User: How can a minibinder grip a surface where an exposed strand edge needs hydrogen-bond partners and hydrophobic side chains lie among charged ones? My target is a FeoA domain from Blautia.

Target sequence: MHSLSKSSQGSTYTIKWMFGLPEVMKAMNDMDIHEGSTIRVLQKFHDSLIISSANRKIVLGNEVADRIQV

Starting binder, 88 residues: DHLESAENSIRKLKKAARRLVEDAKPGQEVIVVVMDMGKPYVVRGRLSVAPDSSPEAIRAKKRELRRELYAQLDEVLEDMKRRRRAAQ

Modelled complex:
């Protein structure tokens, strides 16, 4: 188990747990991204990464990705 | 210096968002989620165009979506700068 910020580009992960401020958690849940969701890491940059989940593409800053365990 | 890093971060997020908009399909949502100094920011928009629209109509809607996302990111940047100044 490791943070999403240490994930591999191109890999698929199941979210084990997340923590953060209520607004971030609400936004992720509104996008149907929660514990147990499957996500794919499409591309990694130095300070952010892009994931896909369902019909959404999402840019996550590293500080957000640090709070997601996979 | 810390204000410059916020500007640099937003510039990079704009580039990432633009790339996602360019590749977006009709109805697809593009979202940016970031944190700064413990505050979360969520920026989002959808390519609201019918899938059978002309290439010209789709391009116009993509330009609108990009402008919308950039405007939201500019607001985020101003808030980041305000909070960073206050912490100084």
């Amino acid at each position: 188990m490791h943070s999403l910020s240490k994930s591999s580009q191109g890999s698929t992960y199941t979210i084990k747990w997340m923590f953060g401020l209520p607004e971030v958690m609400k936004a992720m849940n509104d996008m149907d991204i929660h514990e147990g969701s499957t996500i794919r890491v499409l591309q990694k940059f130095h300070d952010s990464l892009i994931i896909s989940s369902a019909n959404r593409k999402i840019v996550l800053g590293n500080e957000v990705a640090d709070r997601i365990q996979v | 210096d810390h204000l410059e890093s916020a500007e640099n971060s937003i510039r990079k997020l704009k580039k990432a968002a633009r790339r996602l908009v360019e590749d977006a399909k009709p109805g697809q949502e593009v979202i940016v989620v970031v944190m700064d100094m413990g505050k979360p920011y969520v920026v989002r928009g959808r390519l609201s165009v019918a899938p059978d629209s002309s290439p010209e109509a789709i391009r116009a809607k993509k330009r609108e979506l990009r402008r919308e996302l950039y405007a939201q990111l500019d607001e985020v940047l101003e808030d980041m700068k305000r909070r960073r100044r206050a912490a100084q």

Model: Every structure and outcome discussed here comes from computational prediction, with nothing measured. The starting binder pairs its first strand with the backbone of target K57, V59 and G61. Its first helix lies across the target's sheet, and its second strand meets a target helix. Each variant carries substitutions in the binder and is compared with the reference, the best design so far.

User: What about K12N with V33N? K12, in the first helix, forms a salt bridge with target D47. V33, in the pairing strand, rests against target L60 and V64.

Model: Predicted affinity decreases sharply, and no reliable bound arrangement emerges. Removing the charge and burying a polar amide could both be costly, but their effects cannot be separated here.

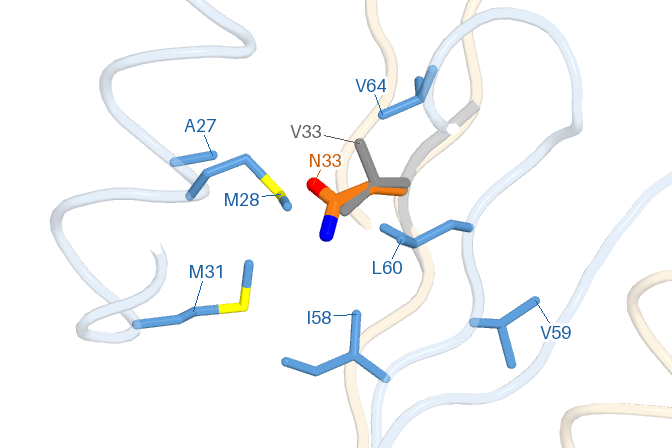
V33N near target M31, V59, L60 and V64, with the old side chain gray, the new one orange and target residues blue. Each close-up shows one of several predicted models, with close polar atoms joined by dashes; the description keeps to bonds found in a majority of the models.

User: And V32M with M35R, in the same strand? V32 touches target V59, while M35 reaches target L21, E63, V64 and R67.

Model: This pair is predicted to destabilize the complex greatly. The binder cannot be placed with confidence. Methionine may crowd the sheet, or arginine may suit the partly hydrophobic patch beside target R67 poorly.

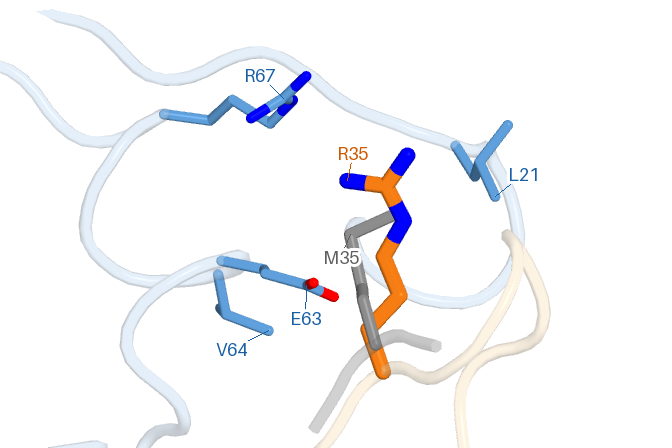
M35R with target L21, E63, V64 and R67.

User: What does R19A do? This first-helix arginine only grazes target Q43 and F45.

Model: It is predicted to diminish binding. Alanine makes no lasting contact, binder A16 loses target V59, and binder M35 loses target R67. The long side chain may help seat the helix despite its light touch.

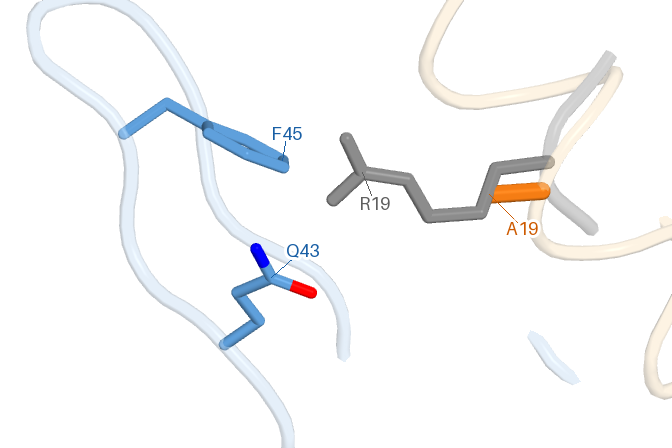
R19A beside target Q43 and F45.

User: How does V32E fare, at the strand position against target V59?

Model: Predicted affinity decreases. Glutamate still meets target V59, and binder D23 gains a backbone hydrogen bond to target K57, but packing on target A27 and R67 disappears. A carboxylate probably pays a price for shedding water beside a hydrophobic residue.

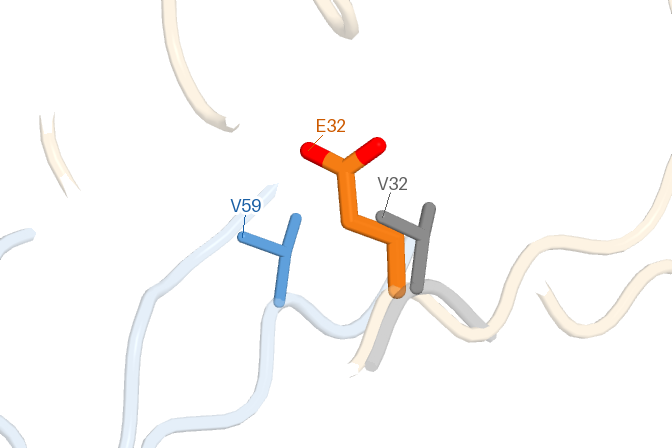
V32E against target V59.

User: Farther along that strand, V34 brushes target G61 and V64. What happens with V34Y?

Model: The substitution is predicted to be harmful. Tyrosine only skims target G61, and contacts with target A27 and R67 are again lost. The bulky phenol may shift the binder without adding useful packing.

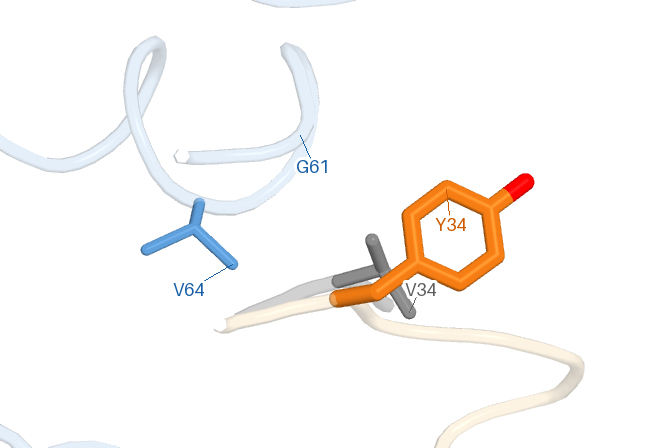
V34Y near target G61 and V64.

User: Consider Q28E with M37H. Q28, in the first strand, touches target N55, while M37 sits in a loop without a consistent partner.

Model: Predicted binding is about the same, so the starting design remains the reference. Binder E28 forms a salt bridge with target K57, H37 finds no partner, and binder M35 loses target R67. Competition from water may leave the new ion pair worth little.

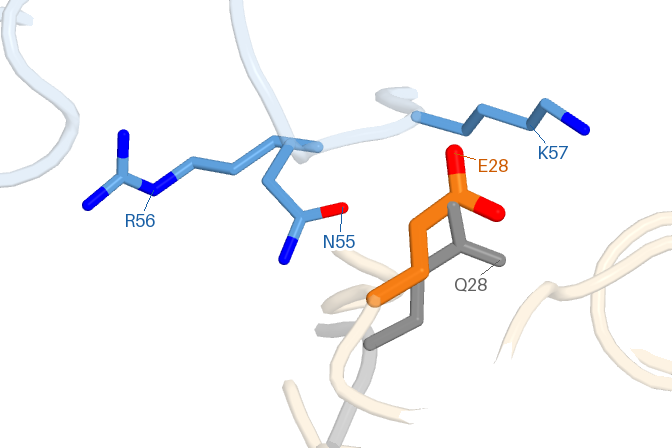
Q28E with target N55, R56 and K57.

User: What about R19N plus V32L, changing the light contact with target Q43 and F45 and the packing on target V59?

Model: Together they are predicted to diminish binding. Binder N19 has no stable contact, and although L32 keeps target V59, binder A16 and L20 both lose it. Leucine may push the helix away, or the missing arginine may matter, as R19A suggests.

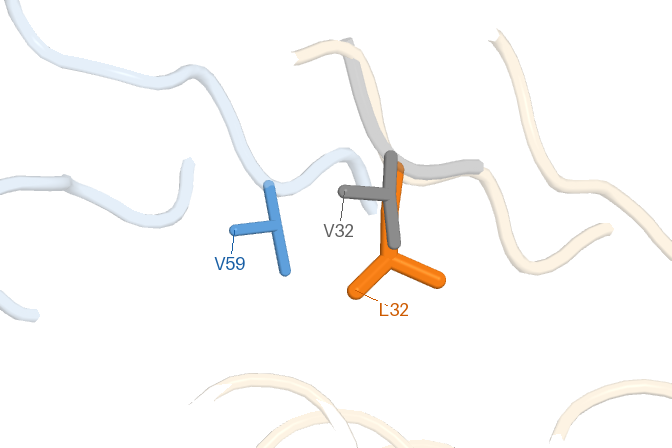
V32L beside target V59.

User: And V33I with A71R? V33 lies against target L60 and V64, while A71, in the second helix, has no regular target contact.

Model: The pair is predicted to be harmless but brings no gain, so it is not kept. Isoleucine preserves the backbone hydrogen bonds and adds target I58, while binder P40 loses target L21 and R71 stays unengaged. There seems to be room for a slightly larger branched hydrophobe.

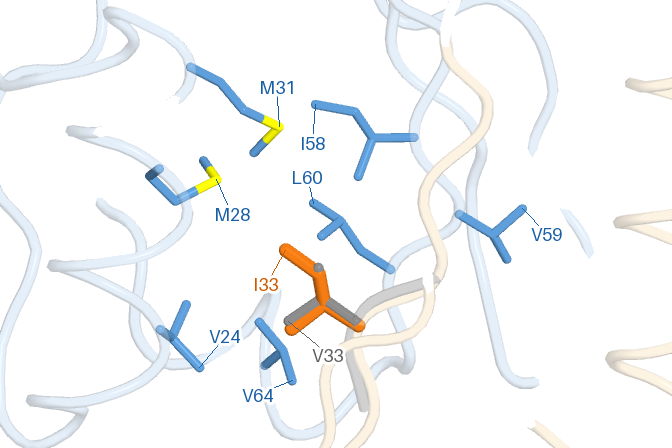
V33I among target M31, I58, V59, L60 and V64.

User: V42, in the second strand, rests on target A27. What follows from V42K?

Model: Predicted affinity decreases steeply, leaving no trustworthy model of the complex. A long, charged side chain probably fits badly against this nonpolar part of the target helix.

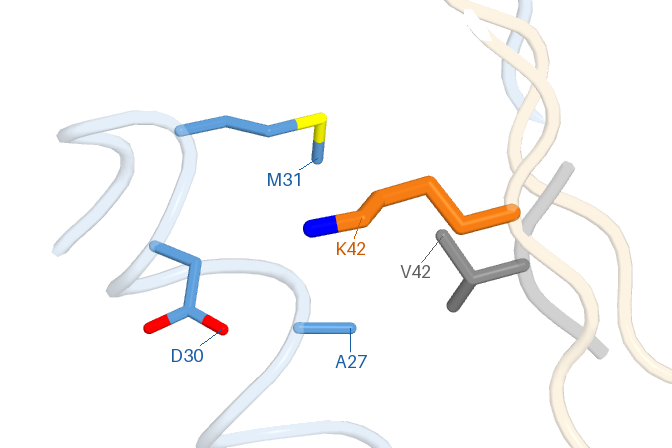
V42K near target A27, D30 and M31.

User: What about L20A? This first-helix leucine contacts target I50, K57 and V59.

Model: It is predicted to boost binding greatly, and this variant becomes the reference. Alanine retains target I50 and K57. Binder A16 and R19 now pack against target F45, and binder K12 against target D47, although some packing on target L21 and V64 is lost. Leucine apparently acts as a wedge, and a smaller residue lets the helix settle closer.

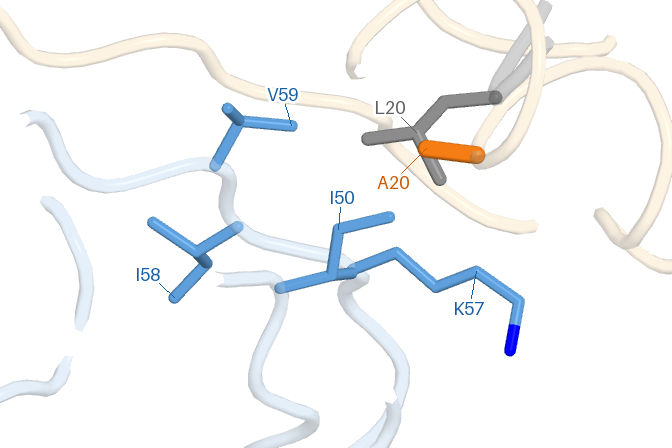
L20A with target I50, K57, I58 and V59.

User: E29 pairs with the backbone of target N55 and K57 and forms a salt bridge with target R56. Does E29D matter?

Model: Predicted affinity is essentially unchanged, and E29 stays. Aspartate keeps all those interactions and packs against target R56, so the shorter acid seems to reach well enough.

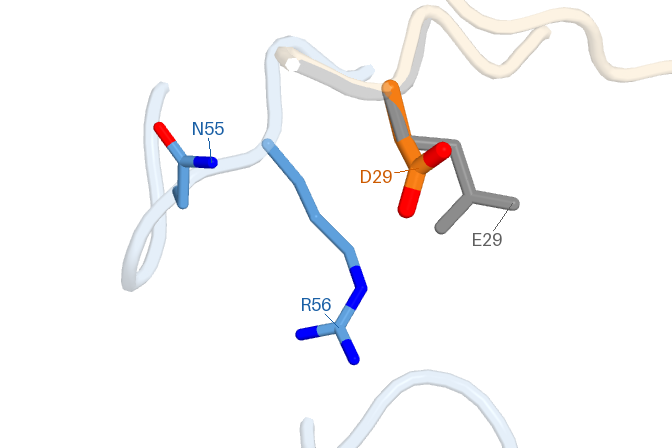
E29D beside target N55 and R56.

User: And A16G, where the first helix meets target F45 and V59?

Model: That is predicted to destabilize the complex. Glycine makes only faint contact with target F45, I50 and V59. The alanine methyl likely fills useful space, and glycine also tends to loosen helices.

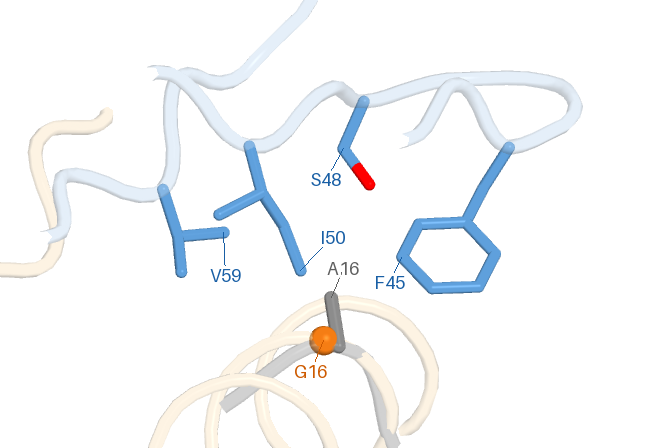
A16G near target F45, S48, I50 and V59.

User: Later in that helix, D23 just grazes target K57. What does D23L do?

Model: Predicted affinity increases, so D23L joins L20A in the reference. Leucine packs against target L42, while target K57 trades its contact with binder A20 for a hydrogen bond to binder Q28. Replacing the acid probably extends the helix's hydrophobic footprint.

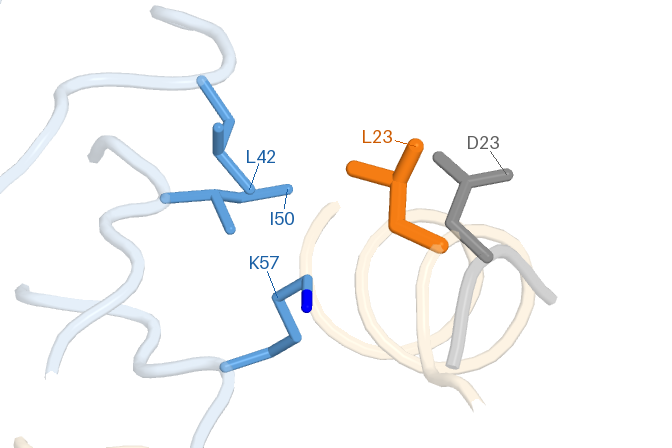
D23L with target L42, I50 and K57.

User: In this reference, V42 hardly reaches target A27. How about V42I?

Model: It is predicted to be neutral and is not carried forward. Isoleucine meets target A27, and binder M35 regains target V64. The contrast with lysine suggests that staying nonpolar matters more here than adding contact.

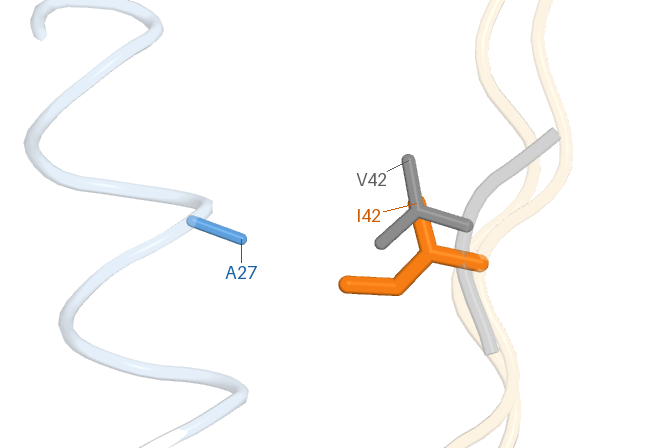
V42I against target A27.

User: What if E29K reverses the charge that pairs with target R56?

Model: Predicted binding hardly moves, and the reference stands. Lysine puts a positive charge near target R56, but the backbone hydrogen bonds persist, and binder Q28 gains a hydrogen bond to target N55 as binder G27 loses one. Together with E29D, this suggests that the position works mainly through its backbone.

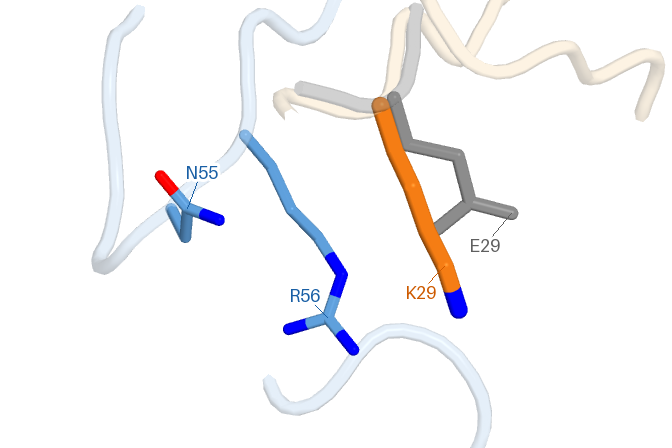
E29K beside target N55 and R56.

User: And L23F, in place of the leucine on target L42?

Model: Predicted affinity stays level, so leucine remains. Phenylalanine spreads over target L42, Q43, I50 and K57. The contacts do not explain why the wider coverage brings no benefit.

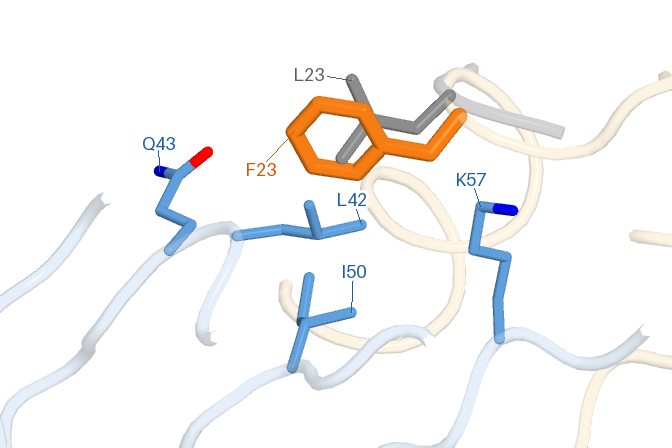
L23F among target L42, Q43, I50 and K57.

User: What about V34F with P40L? V34 now only brushes target V64, and P40, in the second strand, touches target E23 and V24.

Model: The pair is predicted to be helpful, and both enter the reference. Phenylalanine lightly touches target G61 and V64, and leucine rests on target V24. Binder L23 gains target I50, and binder M35 exchanges target R67 for V64. Leucine may suit a strand better than proline, or phenylalanine may adjust the binder's own packing, but neither can be credited alone.

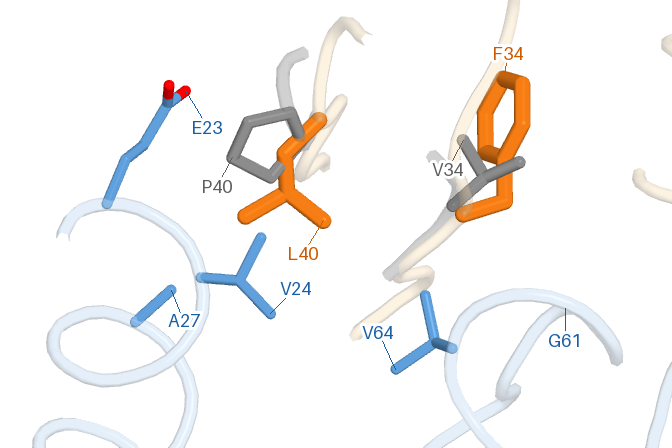
P40L and V34F with target E23, V24, A27, G61 and V64.

User: How about A24Y with V33H? A24, in a loop, skims target K57. V33 now lies against target M31 and L60.

Model: Predicted affinity decreases greatly. Tyrosine finds no lasting partner. Histidine keeps the backbone pairing and adds target M28, but binder L23 loses target I50 and binder I31 loses target I58. Burying a polar ring may be the problem, though tyrosine could also disturb the loop.

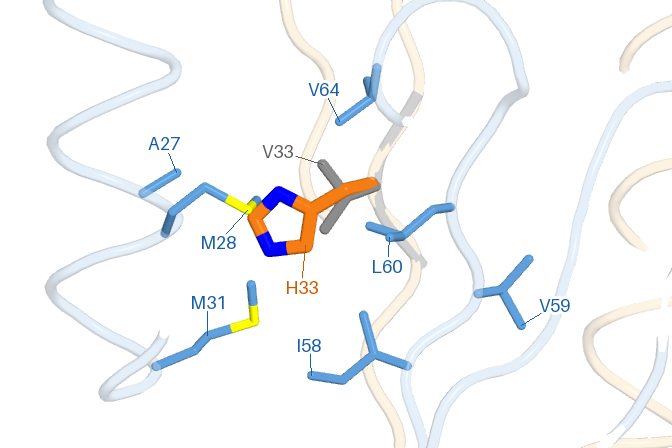
V33H among target M28, M31, I58, V59 and L60.

User: Which design ranks highest overall?

Model: The one carrying L20A, D23L, V34F and P40L, whose predicted binding is far better than that of the start.

Its sequence: DHLESAENSIRKLKKAARRAVELAKPGQEVIVVFMDMGKLYVVRGRLSVAPDSSPEAIRAKKRELRRELYAQLDEVLEDMKRRRRAAQ

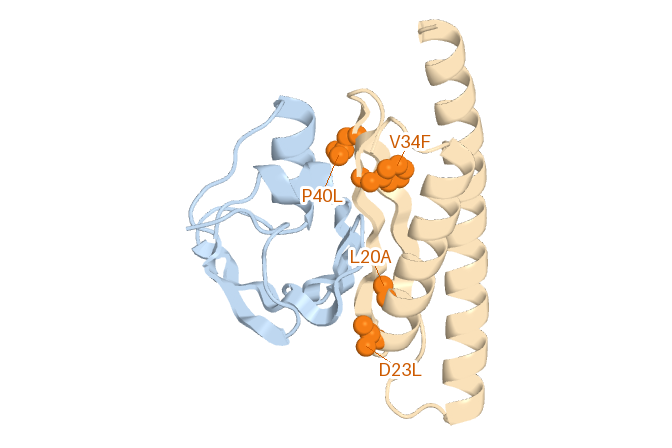
The whole final complex, with the target pale blue, the binder pale orange and side chains that differ from the start as orange spheres.

User: What does this target want from a binder?

Model: The predictions favor a binder strand whose positions 29, 31 and 33 pair with the backbone of target N55, K57, V59 and G61. Branched hydrophobes at binder positions 31 to 33 cover target M31, I58, V59 and L60. Nonpolar residues at binder positions 40 and 42 suit the helix bearing target V24 and A27.

On the binder's first helix, they favor alanine at 16 and 20, arginine at 19 against target Q43 and F45, and leucine or phenylalanine at 23 over target L42 and I50. Salt bridges from binder positions 28 and 29 appear to add little.

They argue against glycine at binder position 16, a shortened side chain at 19, bulk at 20, tyrosine at 34, an acid at 32 and lysine at 42. Polar residues at 33 also look unfavorable, though that evidence comes only from paired substitutions.